# Side-chain preferences of a minibinder against an HTH cro/C1-type domain-containing protein

A phenylalanine on a helix rich in charged residues was the landmark of this site, with side chains from both contacting helices of the binder gathered around it. The target was an HTH cro/C1-type domain-containing protein, and the design was a 67-residue minibinder. All structures and effects on binding were computed rather than measured, and are best taken as plausible estimates.

Target sequence: MGFPERLKELRLKKGLTQKEIAEEFGIKQPNYQQWESGKRKPSSKTLEKFANFFGVTMDYLAGNDEELDNVELLFRMNSKGLTDEEKEIFKKELIEFMEERKKAFSRKK

Starting binder sequence: SLLPIMEFIYENFMREIEMTRRERREVEAAYRRLERLTREGASSKAIVEAARAVLRVMRKILRRIAQ

That phenylalanine, target F97, was met by I9 and F13 from binder helix 1 and by L55, M58, R59 and L62 from binder helix 3. Target F90, about two turns earlier, was covered by binder L2, M6, A51 and L55. Helix 1 also lay against target V71, L74 and F75, while helix 3 followed an acidic edge formed by target E86, E93, E96 and E100.

Each candidate carried one mutation and was compared with the reference, meaning the best design up to that point.

## The binder loop and the region around target E93

Introducing I17V into the binder kept its predicted affinity about the same. The isoleucine sat in a loop and rested against target F105, and valine preserved that contact despite being a carbon shorter. The extra carbon apparently contributed little, and the starting design remained the reference.

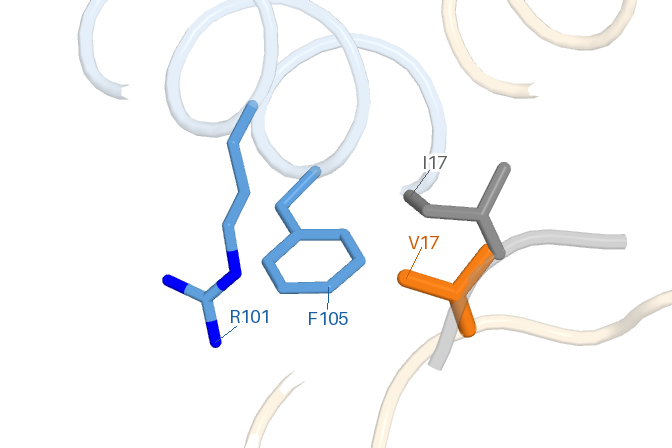
Binder I17V beside target R101 and F105, with the old side chain in gray, the new one in orange and target residues in blue. Dashes in these pictures mark polar contacts in a single prediction; some don't hold up in repeat predictions, and the text doesn't count them.

In our computational screen, R52I was predicted to strengthen binding. In helix 3, arginine had contacted target I89 and formed a salt bridge with target E93. Isoleucine stayed against both and also reached target F90, while binder R56 took up packing and a salt bridge with E93. A backbone hydrogen bond appeared between binder S1 and target N78 as well. The gain plausibly came from extending the nonpolar cover over F90 without leaving E93 unpaired. R52I was carried forward.

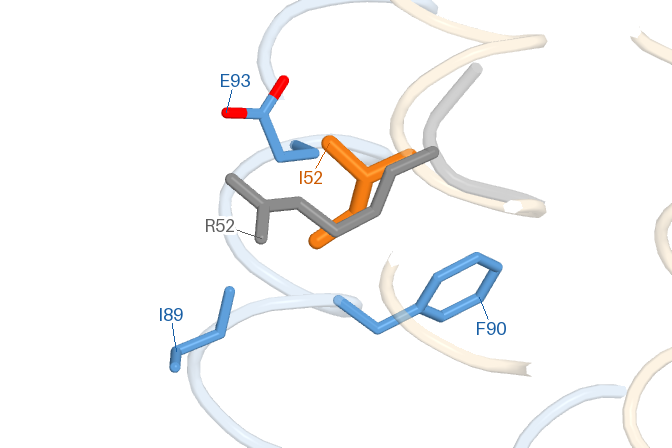
Binder R52I with target I89, F90 and E93.

Carrying R56K, the binder was expected to bind like the reference. The arginine, one turn along helix 3 from I52, had lain against target E93 and paired with its charge, whereas lysine only grazed it. This suggested that the newly formed salt bridge was not itself the main benefit of the preceding mutation. R56 was retained.

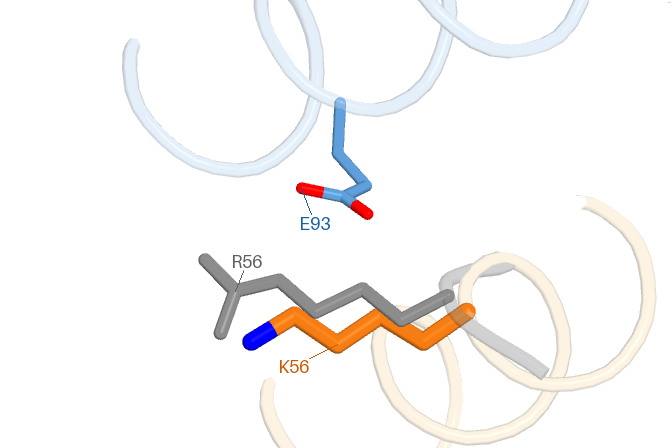
Binder R56K near target E93.

## Helix 3 along the acidic edge and target F97

Modeling suggested that, upon R63E, the binder retained its affinity. Near the end of helix 3, a salt bridge with target E100 gave way to a contact that brought like charges close together. Binder R59 also lost its salt bridges with target E93 and E100, and binder R56 its packing against E93. These contacts did not explain the tie, although water may screen charges at an interface edge. The mutation was not adopted.

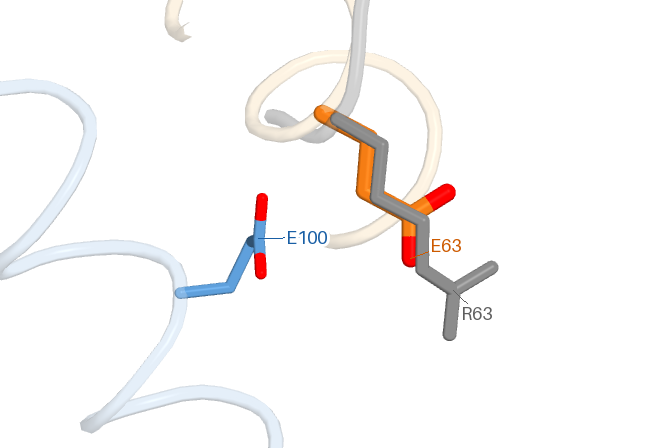
Binder R63E next to target E100.

The A66Q mutation seemed to do little to predicted binding. Alanine, the binder's penultimate residue, had hydrogen-bonded through its backbone to target R107. Glutamine instead bonded to the backbone of target E100 and leaned on target K103 and A104. The new contacts may only have offset the lost bond and the cost of ordering a flexible side chain, and A66 stayed.

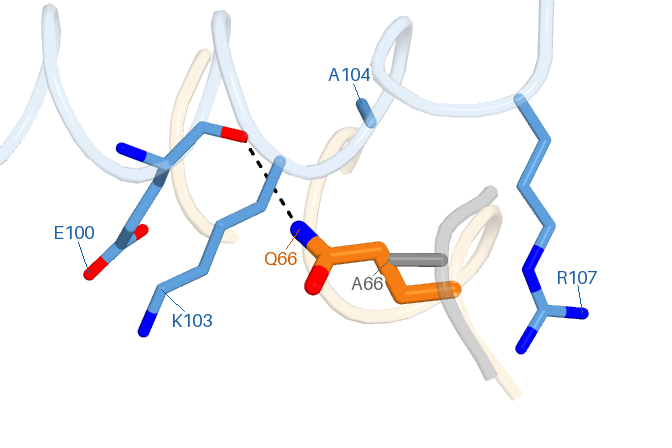
Binder A66Q among target E100, K103, A104 and R107.

Against the reference, M58S likely tied on computed binding. Methionine in helix 3 had touched target F97, and the much smaller, polar serine still did so, although the backbone bond between binder S1 and target N78 disappeared. A long nonpolar side chain thus appeared unnecessary at this position. The reference was unchanged.

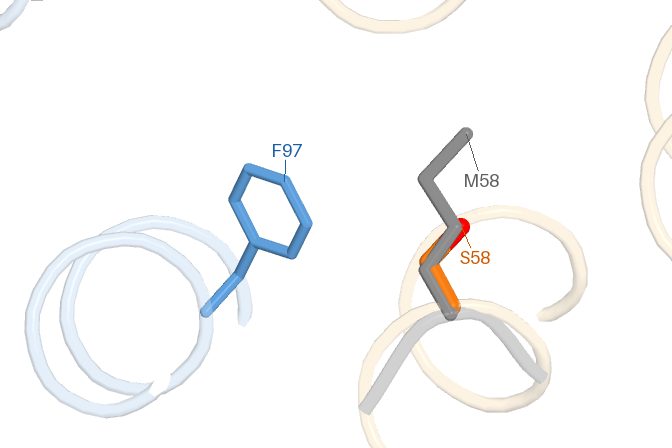
Binder M58S beside target F97.

Introducing M58F also left the modeled affinity about where it was. Phenylalanine met target F97 as methionine had, but found no additional partner, and the bond from binder S1 to target N78 was again absent. With serine and phenylalanine both matching methionine, position 58 seemed largely indifferent to size and polarity. M58 was kept.

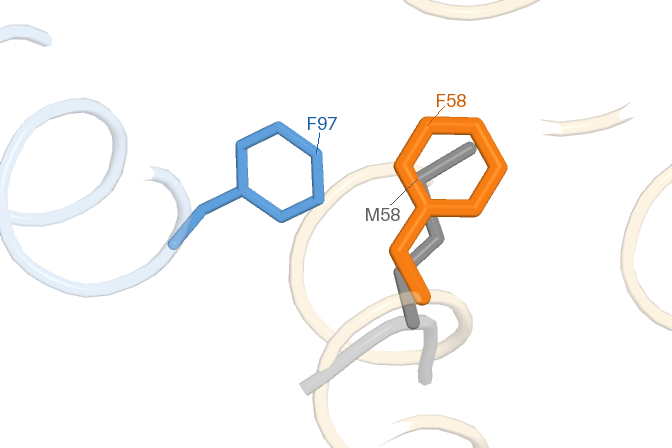
Binder M58F beside target F97.

In the screen, R63G was predicted to leave binding essentially unchanged. Glycine gave up the salt bridge with target E100 and made no lasting contact of its own, while binder E16 came to rest against target F105. Glycine usually destabilizes a helix, but that cost may have been small so near the terminus. As with the charge reversal, the salt bridge looked dispensable, though R63 remained in the reference.

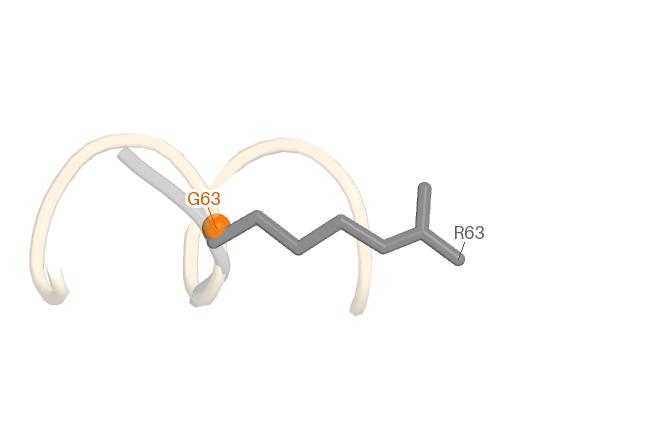
Binder R63G, with the old binder laid onto the new pose and no target residue near enough to be drawn.

Carrying K45Y, the binder matched the reference in predicted affinity. This residue, near the start of helix 3, hydrogen-bonded to target E86 through its backbone both before and after the mutation, which probably explained why the side chain mattered little. Elsewhere, binder I5 gained contact with target F90 and binder R56 ceased to pack against target E93. The tyrosine was not carried forward.

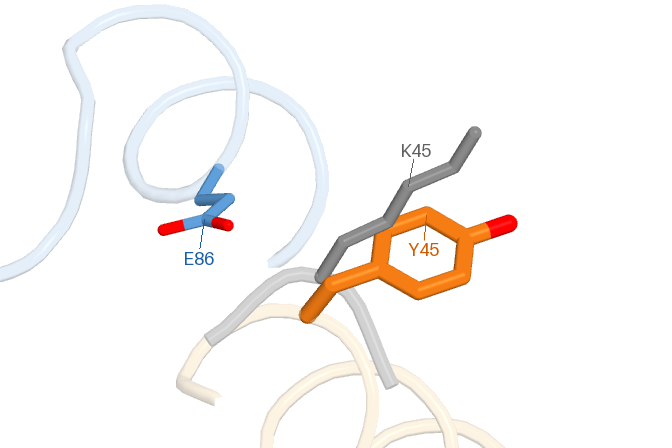
Binder K45Y with target E86.

Modeling suggested that the binder held its affinity upon A66Y. The backbone hydrogen bond to target R107 was replaced by tyrosine packing against target K103, A104 and R107, and binder R56 again lost its packing with target E93. An aromatic ring can lie along the aliphatic stems of lysine and arginine, but, as with glutamine, added contact at this tip seemed to bring no net benefit. Alanine was retained.

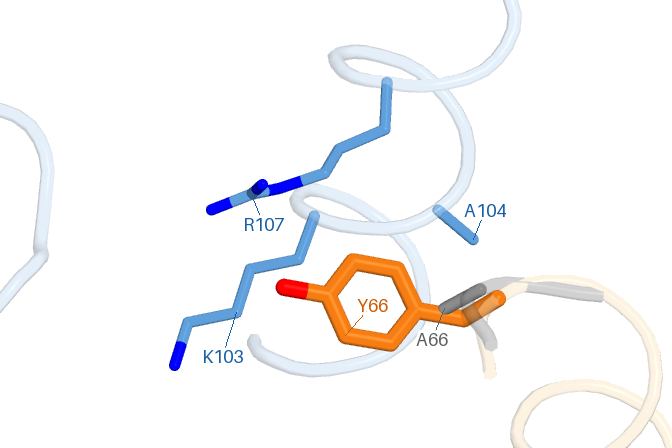
Binder A66Y with target K103, A104 and R107.

The L62N mutation appeared to hurt predicted binding. Leucine had reached from helix 3 to target F97, E100 and R101. Asparagine kept the latter two and added target A104, but no longer met F97. Binder I5 and E16 gained contacts with target F90 and F105, respectively, and binder S1 lost its bond to target N78. The likeliest cause was the withdrawal of nonpolar surface from the F97 ring, for which a polar amide would be a poor partner. L62 was kept.

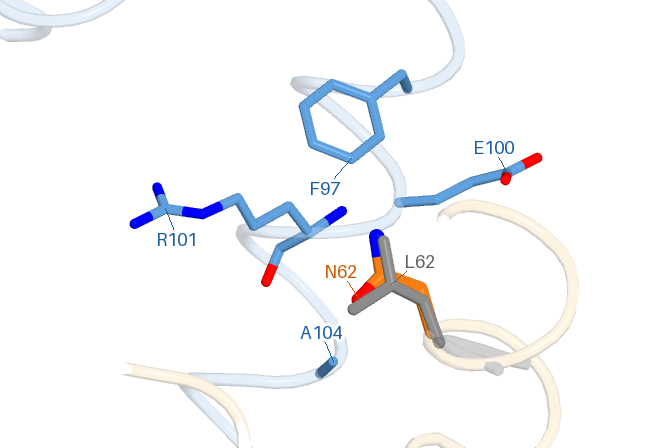
Binder L62N among target F97, E100, R101 and A104.

Against the reference, R63H was a probable tie in the predictions. Histidine touched target E100 and hydrogen-bonded to it in place of the salt bridge. Binder E16 gained contact with target F105, while the bond between binder S1 and target N78 was lost. Glutamate, glycine and histidine had now all matched arginine, implying that position 63 needed no particular chemistry. The reference stood.

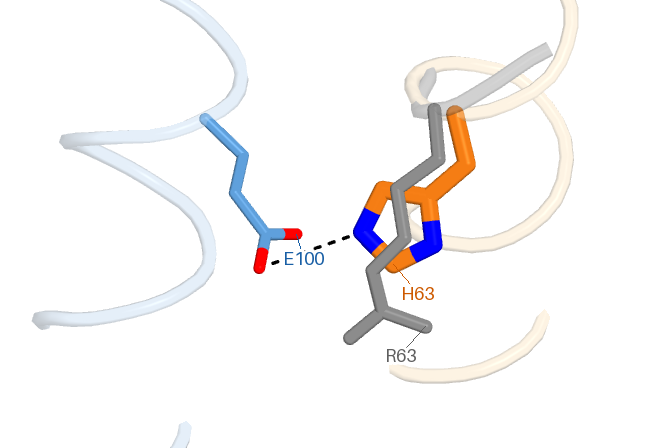
Binder R63H next to target E100.

## The hydrophobic core and its border

Introducing I5L into the binder raised its predicted affinity. In helix 1, isoleucine had fitted against target V71, L74 and F75. Leucine held these contacts and added target F90, even as the backbone bond from binder S1 to target N78 disappeared. The two side chains are isomers, but leucine branches farther from the backbone and is more at home in a helix. Its shape may have better bridged the nonpolar faces of the two target helices. I5L joined R52I in the reference.

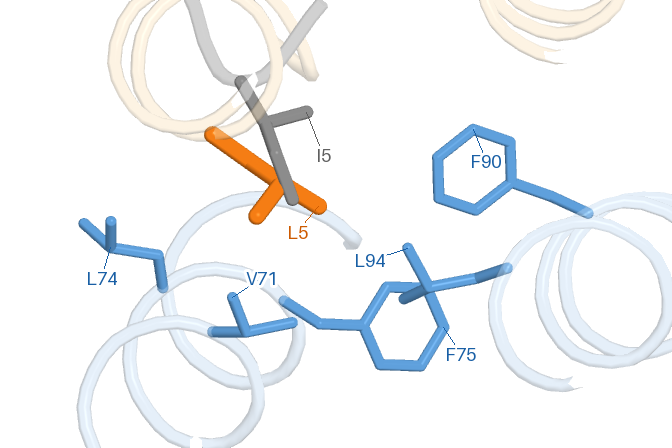
Binder I5L among target V71, L74, F75, F90 and L94.

Our screen predicted that I9T would weaken binding. One turn farther along helix 1, both isoleucine and threonine contacted target F97, so no lost partner accounted for the result. Threonine is smaller and carries a hydroxyl group, and it presumably filled the space less well while bringing a polar atom into nonpolar surroundings. I9 was retained.

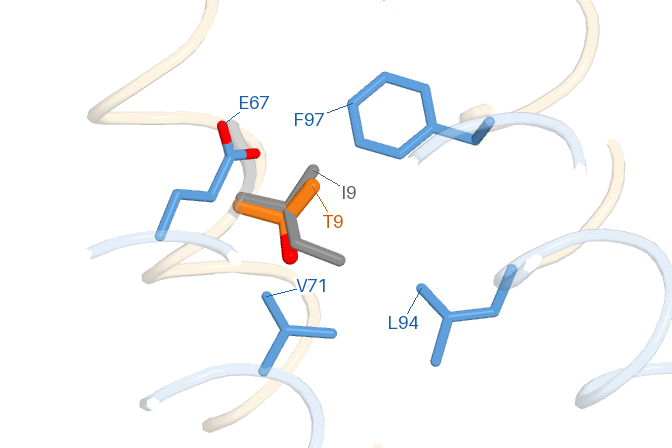
Binder I9T with target E67, V71, L94 and F97.

Carrying R56L, the binder was computed to bind about as well as the reference. Leucine at this helix 3 position scarcely reached target E93, giving up the packing and salt bridge made by arginine. Together with the lysine candidate, this suggested that neither close contact nor a positive charge was required here. The mutation was set aside.

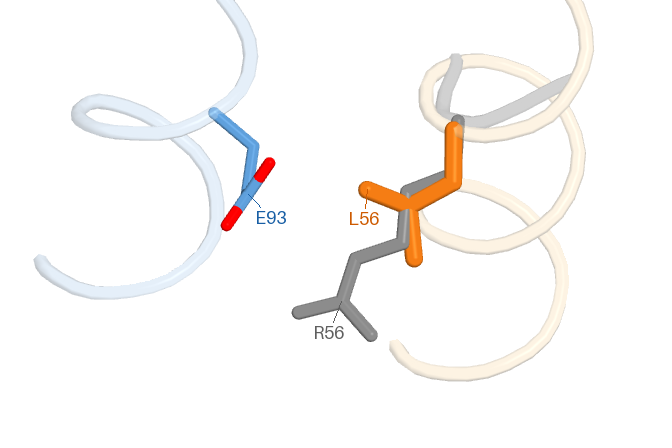
Binder R56L near target E93.

Modeling suggested that, upon M6W, the binder suffered a large loss of affinity. Methionine in helix 1 had lain against target F90, and tryptophan did too, but the neighboring contacts changed. Binder I52 lost F90, and binder L2 moved from target L82 to target N78 and S79. The rigid, bulky indole probably could not fit where flexible methionine had, and so disturbed the packing around F90. M6 stayed in the reference.

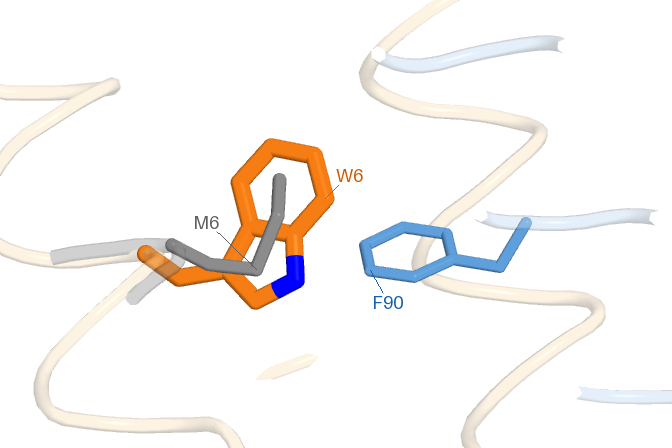
Binder M6W beside target F90.

## Helix 1 and the amino terminus along target E67 to N78

The F8Y mutation seemed to help binding in the predictions. Phenylalanine in helix 1 had spread across target E67, N70, V71 and L74. Tyrosine preserved all of this packing and added a hydrogen bond to N70. It appeared well suited to a mixed surface, offering a ring to the nonpolar side chains and a hydroxyl to the polar rim. F8Y was carried forward with I5L and R52I.

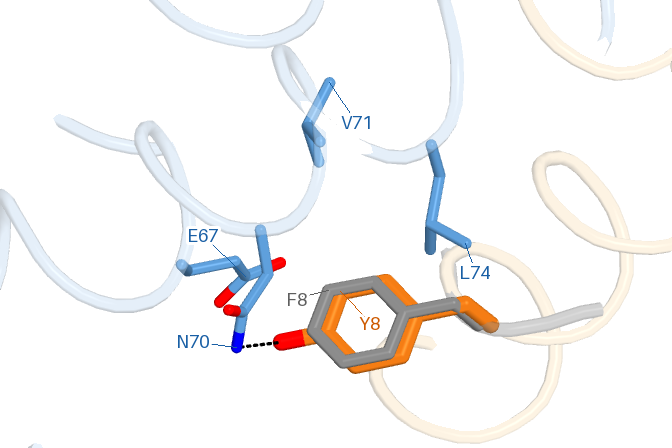
Binder F8Y with target E67, N70, V71 and L74.

Against the reference, S1Q likely lost on modeled binding. At the binder's amino terminus, just ahead of helix 1, serine and glutamine each made only glancing contact with target N78. The contacts offered no explanation for the decline, and serine was kept.

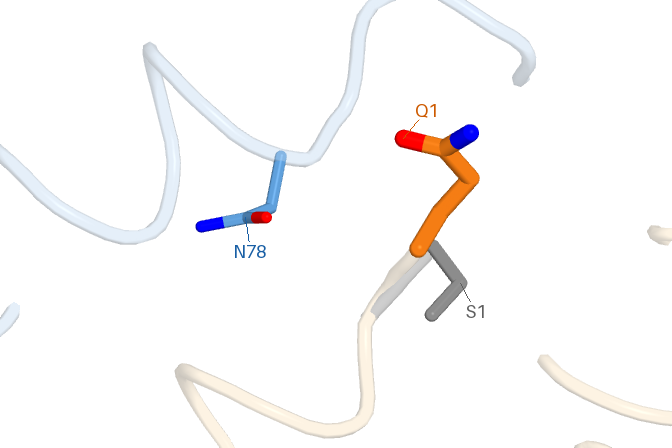
Binder S1Q near target N78.

Introducing N12L left the expected affinity much the same. Asparagine in helix 1 had barely brushed target E67, whereas leucine settled against it. A charged glutamate offers limited nonpolar surface, which may be why the closer contact brought no advantage. N12 was retained.

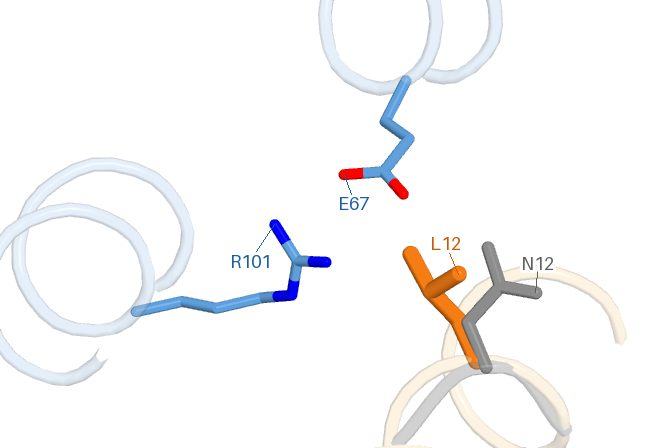
Binder N12L with target E67 and R101.

## The interface as a whole

The best design combined I5L, F8Y and R52I. It ranked far above the starting binder in predicted binding, and its interface was modeled with confidence.

Final binder sequence: SLLPLMEYIYENFMREIEMTRRERREVEAAYRRLERLTREGASSKAIVEAAIAVLRVMRKILRRIAQ

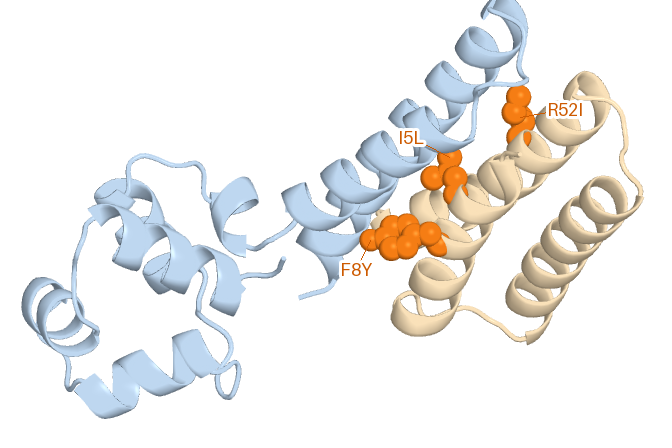
The final complex, with the target in pale blue, the binder in pale orange and the side chains that differ from the start as orange spheres.

The predictions favored a binder that covered target F90 and F97 with well-fitted nonpolar side chains. Around F90, this meant leucine at binder position 5, isoleucine at 52 and methionine rather than tryptophan at 6. Around F97, it meant isoleucine at 9 and leucine at 62. Tyrosine was preferred at position 8, where it combined packing with a hydrogen bond to target N70. Binder L2, F13, A51 and L55 also lined the core, but were never varied.

Binder positions 12, 17, 45, 56, 58, 63 and 66 tolerated the mutations tried, and the salt bridges from 56 and 63 to the acidic edge appeared optional. The predictions argued against smaller polar residues at 9 and 62, against glutamine at 1 for reasons that remained unclear, and most strongly against the bulk of tryptophan at 6.